Substitutions in a minibinder against a bacterial GNAT family acetyltransferase

The target was a bacterial GNAT family acetyltransferase.

Target sequence: MIDKDKFHMFNYIKKEEYTGSMEGMRYMLRKKEGEEVRLEAVIWPEPYGYGATPEQKKQRMEFDFSARGLEEAVDWMNEQYVEQRDLWGVIK

Starting binder sequence: SYEEIVKKNKGKPWSMREILEQLEKNYSSLSKPEKELFEFMKELKKELLKEGYIDSPDDNFDASQIIKIIKAAAGGKFSDKLIERFFEIISQ

Modelled complex:
């Protein structure tokens, strides 16, 4: 499961995209500009990075751009890791 | 063992940039086989970028994923004991 130092991760995301992986699930956390600033979580199956992965394989969710929103994003990603295990290629 | 390395590093991200920077900082203390593995890791980074497996040397992986990638790419060229020692060095 994704287990993060949320203080350091959130400060990182203010400046640039944060990427990671969890056993076959790849993810990105990024600042999303718009009418208000949001936190976007993106997940997709291995083996390619964000750029080389087709959009139809990516799943996206938006959260408040805050430490609380980051916590919710991590919870959501951990839920998808479990709920969609077949997509990530993890053998039960 | 790899299982012990994975447990010890659960949730800790690994990027090719961080791995290579840590090894460069410790270069003088590396054994000859460890230096050979370091050179392999430099070439691995280039291949991961070329093939689209990562977008940037800063893309992160969990410990189990990065170990899996290294073992697959090495094809048995480096012993498990050497690879485990390598991760012990960069975990400090």
């Amino acid at each position: 499961m994704i287990d993060k130092d949320k203080f350091h991760m959130f400060n990182y995301i203010k400046k640039e995209e944060y990427t990671g992986s969890m056993e076959g699930m790849r993810y990105m956390l990024r600042k999303k500009e718009g009418e208000e600033v949001r936190l976007e979580a993106v997940i997709w199956p291995e083996p390619y990075g964000y750029g080389a992965t087709p959009e139809q394989k990516k799943q996206r969710m938006e959260f408040d751009f805050s430490a609380r929103g980051l916590e919710e994003a991590v919870d959501w990603m951990n839920e998808q890791y479990v709920e969609q295990r077949d997509l990530w290629g993890v053998i039960k | 063992s790899y299982e012990e390395i994975v447990k010890k590093n659960k949730g800790k991200p690994w990027s090719m940039r961080e791995i290579l920077e840590q090894l460069e900082k410790n270069y003088s203390s590396l054994s000859k086989p460890e230096k050979e593995l370091f050179e392999f890791m430099k070439e691995l980074k280039k291949e991961l970028l070329k093939e689209g497996y990562i977008d940037s040397p800063d893309d992160n992986f969990d410990a189990s994923q990065i170990i899996k990638i290294i073992k697959a790419a090495a094809g048995g060229k480096f012993s498990d004991k050497l690879i485990e020692r390598f991760f012990e060095i960069i975990s400090q």

All structures and effects on binding described here were predicted by a model, not measured in a laboratory.

(1) N60L, in a binder loop, was disfavored by the calculation relative to the starting design. N60 had hydrogen-bonded to target T19 through both its backbone and its side chain. Leucine cannot make the side-chain bond, which may be why the variant could not be placed reliably on the target.

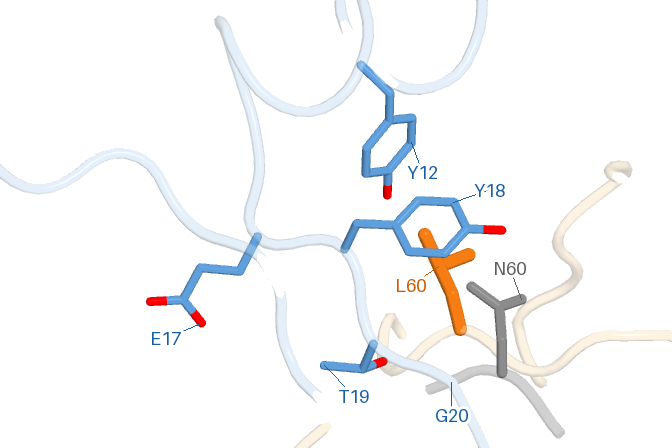
N60L near target Y18, T19 and G20, with the old side chain in gray, the new one in orange and target residues in blue. Here and below, any dashes link polar atoms that lie close in one sampled model; the discussion ignores those that don't recur across predictions.

(2) E51D + Y53W + D58I was also disfavored. Binder loop residue Y53 had rested against target P47 and Y48, whereas E51 in helix 3 and loop residue D58 only grazed the target. The bulkier tryptophan may have fitted poorly, but the modelled complex was uncertain and no substitution was isolated.

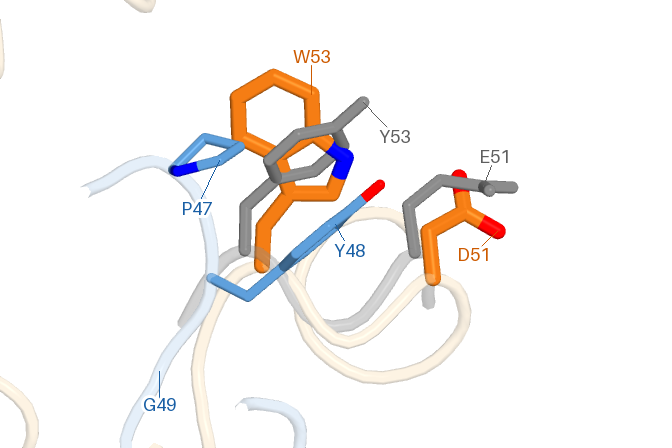
Y53W and E51D with target P47, Y48 and G49.

(3) The calculation disfavored the loop substitution I54N. Binder I54 had made only slight contact with target R26 and G49, so the contacts do not explain why the variant lacked a dependable binding mode.

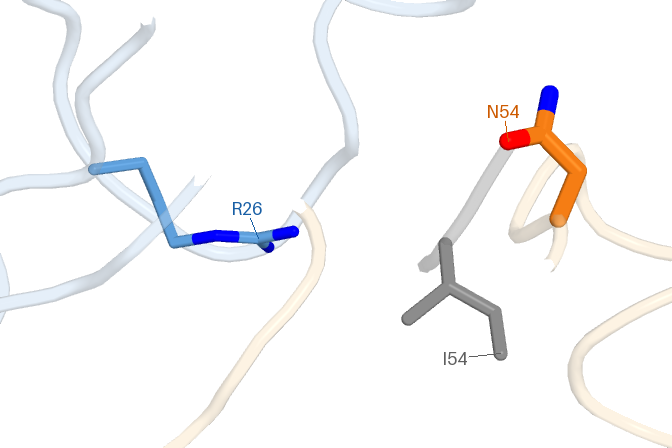
I54N beside target R26, with the variant laid onto the earlier design's pose.

(4) Y53E + D55L + D62A, all at loop positions, was disfavored. It removed the ring lying against target P47 and Y48, the carboxylate bonded to the backbone of target Y50 and G51, and a side-chain hydrogen bond to target S21. Any of these losses could have mattered, and no trustworthy complex was predicted.

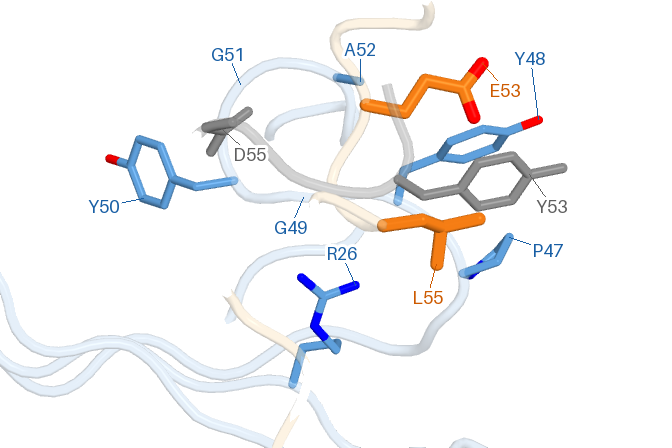
D55L and Y53E laid onto the earlier design's pose, near target R26 and P47 to A52.

(5) D55G was disfavored, leaving the starting design as the current lead. Binder D55 had lain against target G49 and Y50 and accepted backbone hydrogen bonds from target Y50 and G51, where a short helix begins. Aspartate suits the exposed amides at a helix start, and glycine probably forfeited this cap, although its placement was uncertain.

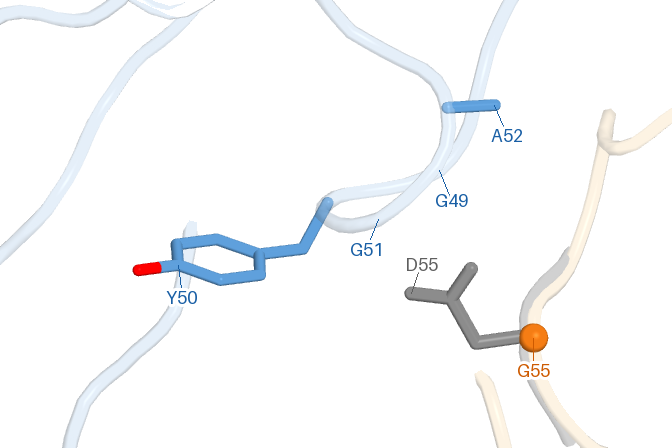
D55G with target G49, Y50, G51 and A52.

(6) L30M + D62T + Q65R was disfavored and gave no reliable pose. Binder loop residue L30 had no stable target contact, while D62 had hydrogen-bonded to target S21 and Q65, in helix 4, to target E46. Arginine could in principle pair with that glutamate, but its effect could not be separated from the others.

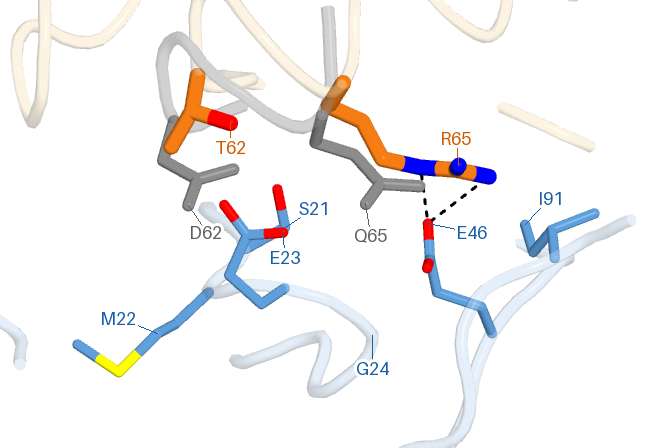
Q65R and D62T near target S21, E23 and E46.

(7) The loop substitution P13N was strongly favored by the calculation and became the current lead. Proline had only brushed target Y18, whereas asparagine hydrogen-bonded to the backbone of target S21, plausibly adding an anchor on that strand. Elsewhere, binder D62 gained packing against target M22, and binder D55 lost its packing against target G49.

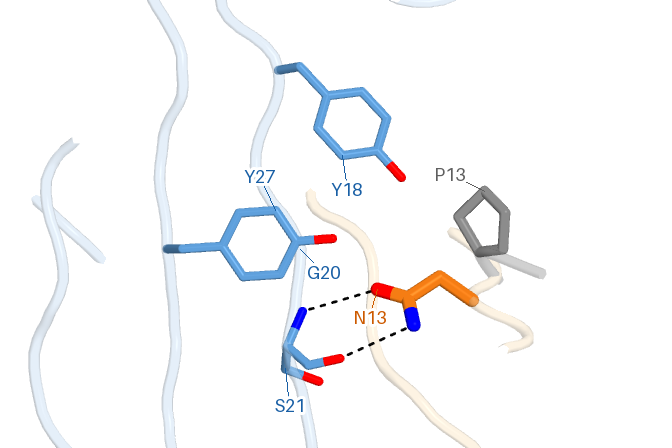
P13N with target Y18, G20, S21 and Y27.

(8) Added to this lead, D59E + N60P + D62S was strongly disfavored. In the lead, these three loop residues hydrogen-bonded along target T19 to E23, including a backbone pairing between binder N60 and target T19. Proline lacks an amide hydrogen and may have disrupted that pairing, but it was not tested alone and the new interface was unresolved.

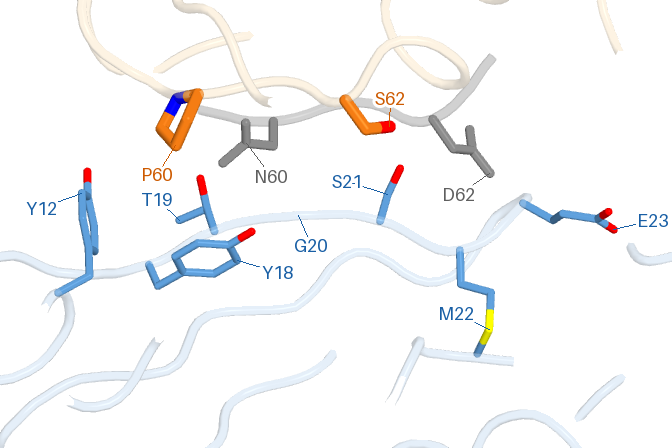
N60P and D62S alongside target Y18 to E23.

(9) The calculation strongly favored Q65L, which was carried forward with P13N. In the current lead, Q65 had only marginal contact with target S21, E46 and P47. Leucine packed against target R26, E46 and P47, suggesting that the proline ring and the aliphatic parts of the charged side chains suit a nonpolar partner. Binder S64 also settled against target E23, while binder F61 lost its packing with target R26.

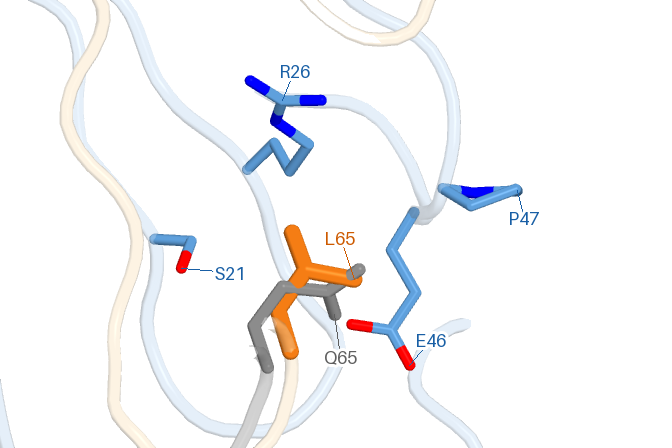
Q65L among target S21, R26, E46 and P47.

(10) N13K was strongly disfavored. Lysine lay against target Y18 and hydrogen-bonded to it, but gave up the bond to the backbone of target S21. Binder D59 and N60 each lost a hydrogen bond to target T19 as well, so the longer side chain appeared to unsettle the pairing along the strand.

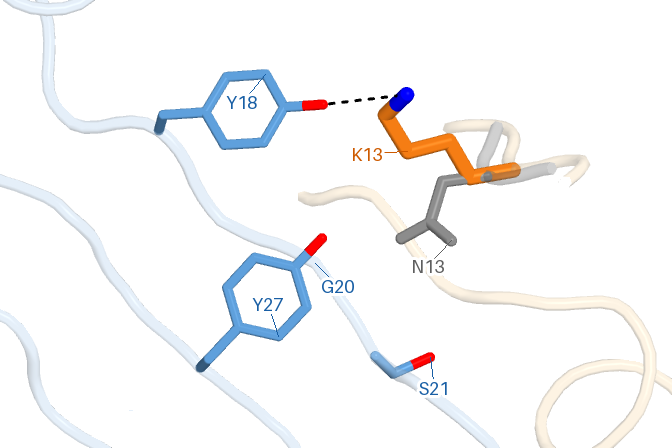
N13K with target Y18, G20, S21 and Y27.

(11) K10R + E51L + F61L was favored and became the current lead. At loop position 10, lysine had scarcely reached target M1 and E23, whereas arginine formed a salt bridge with E23. Binder positions 51 and 61 kept only glancing contacts, and binder D62 lost its backbone hydrogen bond to target S21. The salt bridge was a plausible contributor, but K10R was not tested alone.

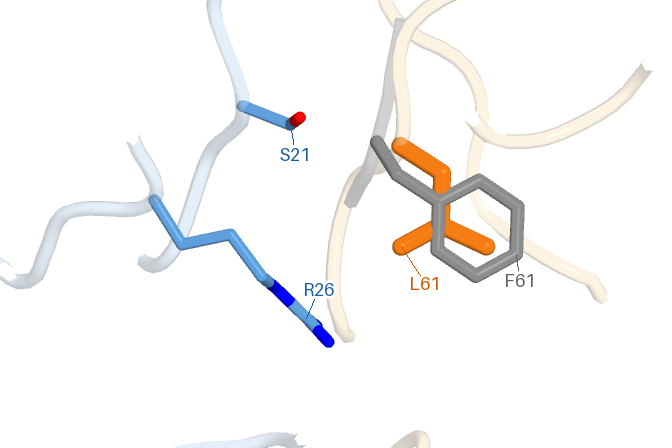
F61L near target S21 and R26.

(12) The reversion L51E was neither favored nor disfavored, and the lead kept L51. Both side chains merely skimmed target Y48. The gain in design 11 therefore probably came from K10R, F61L or both.

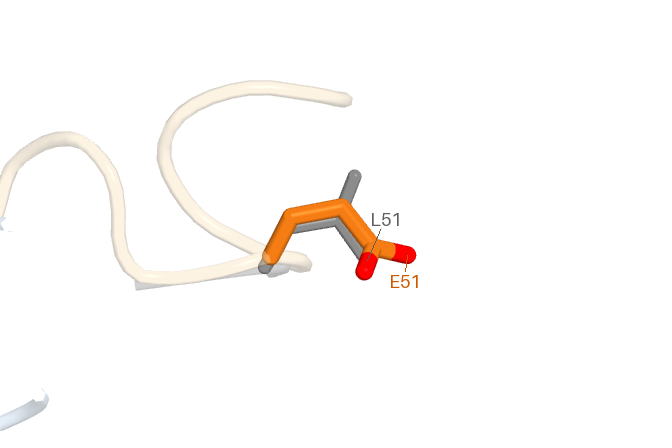
L51E, with no target residue close enough to be drawn.

(13) G52I, in the loop after binder helix 3, was strongly disfavored. The backbone hydrogen bond with target G49 persisted and isoleucine added packing against target A52, so the contacts do not account for the result. The loop may need a backbone conformation that is easy for glycine but strained for a branched residue.

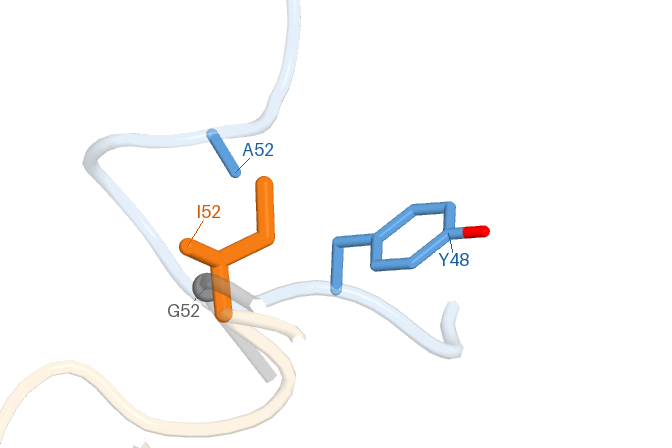
G52I with target Y48 and A52.

(14) The calculation strongly disfavored N13K + N60K + S64V. Both lysines made only faint contact, replacing asparagines that had hydrogen-bonded to target S21 and T19. V64 in binder helix 4 lay against target E23 as serine had. Binder D62 gained packing there, while binder L65 lost it at target R26. Given design 10, N13K alone may have been enough to cause the decline.

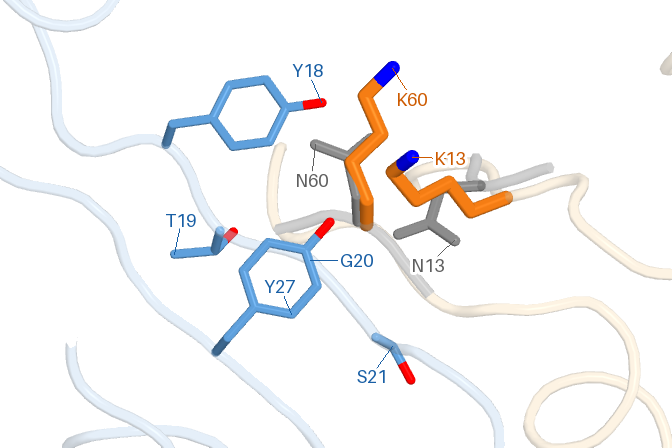
N60K and N13K near target Y18 to S21 and Y27.

(15) Y53F left the calculated outcome essentially unchanged and was not carried forward. Phenylalanine preserved the packing against target P47 and Y48 and the backbone hydrogen bonds to target R26 and G49. The tyrosine hydroxyl thus appeared dispensable.

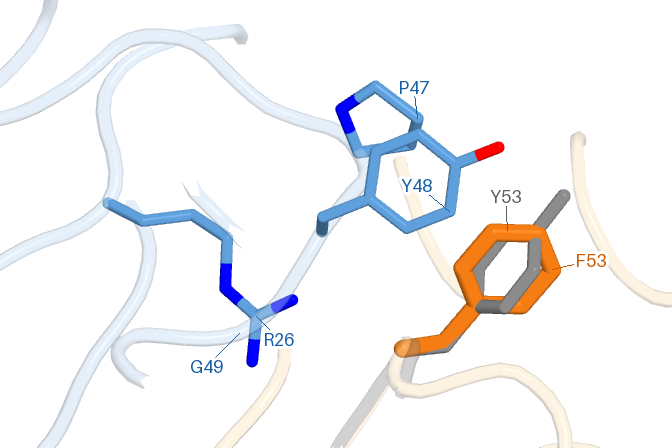
Y53F with target R26, P47, Y48 and G49.

(16) Y53R was disfavored. Arginine retained the contacts of tyrosine and added a hydrogen bond to the backbone of target P47, and binder D55 regained packing against target G49. However, K68 in binder helix 4 lost its salt bridge with target E46. That loss, or a poorer fit of a flexible cation than of a ring near target R26, may have outweighed the additions.

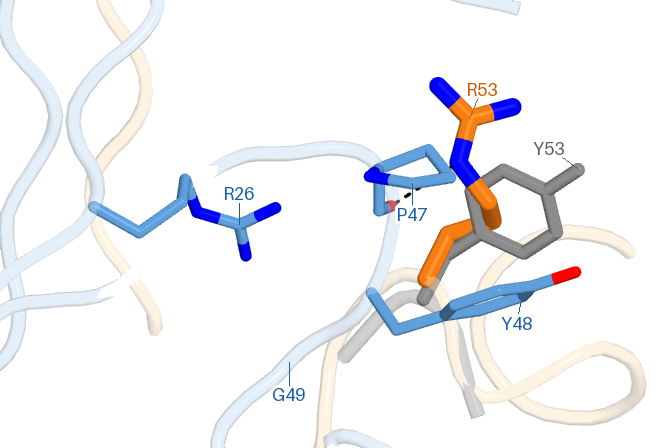
Y53R with target R26, P47, Y48 and G49.

(17) L51A made no appreciable difference to the calculation, and the current lead stood. Like leucine and glutamate, alanine hardly reached target Y48, consistent with a peripheral position that tolerates varied side chains.

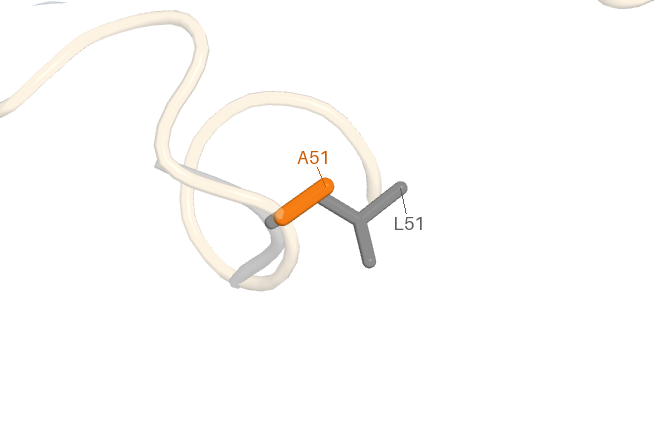
L51A, with no target residue near enough to be shown.

(18) D62Y was strongly disfavored by the calculation. Binder D62 had fitted against target S21 and M22, hydrogen-bonding to S21 and to the backbone of target E23, despite the nearby negative charge of target E46. Tyrosine was probably too large for this polar site, although no reliable complex was available to confirm it.

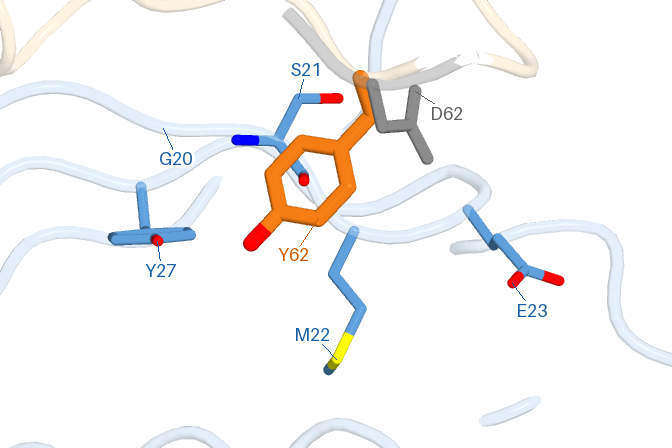
D62Y laid onto the earlier design's pose, near target S21, M22 and E23.

The best design overall was design 11, which carried K10R + P13N + E51L + F61L + Q65L. It was strongly favored over the starting design, and its interface was predicted with confidence.

Final binder sequence: SYEEIVKKNRGKNWSMREILEQLEKNYSSLSKPEKELFEFMKELKKELLKLGYIDSPDDNLDASLIIKIIKAAAGGKFSDKLIERFFEIISQ

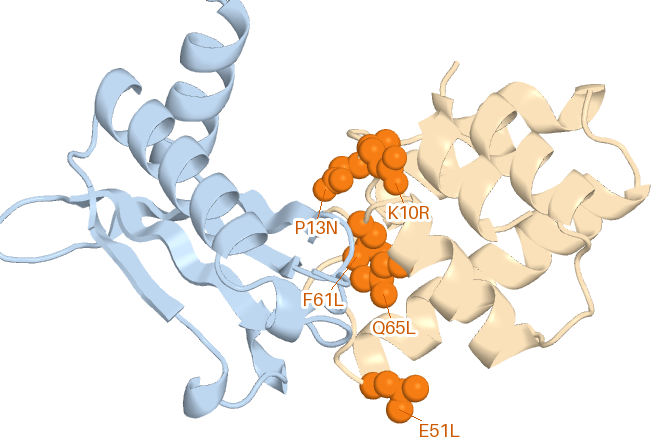
The final complex, with the target in pale blue, the binder in pale orange and side chains that differ from the start as orange spheres.

Along target Y18 to E23, the predictions favored short polar side chains that can hydrogen-bond to the target backbone: asparagine at binder positions 13 and 60 and aspartate at 62. Binder D59 added a bond to target T19. Binder V6, S64 and R10 surrounded target E23, although the benefit of arginine was not separated from that of F61L.

Around target R26 and E46 to G51, the predictions favored leucine at binder position 65, tyrosine or phenylalanine at 53, glycine at 52 and aspartate at 55, with binder K68 paired to target E46. Isoleucine was preferred to asparagine at 54 despite little contact, while position 51 accepted leucine, glutamate or alanine.

Predicted binding suffered with lysine at binder position 13, isoleucine at 52, arginine at 53, glycine at 55, leucine at 60 and tyrosine at 62. Several of these made new contacts, so the predictions favored added contacts mainly where the existing strand hydrogen bonds, the salt bridge to target E46 and the loop glycine were kept.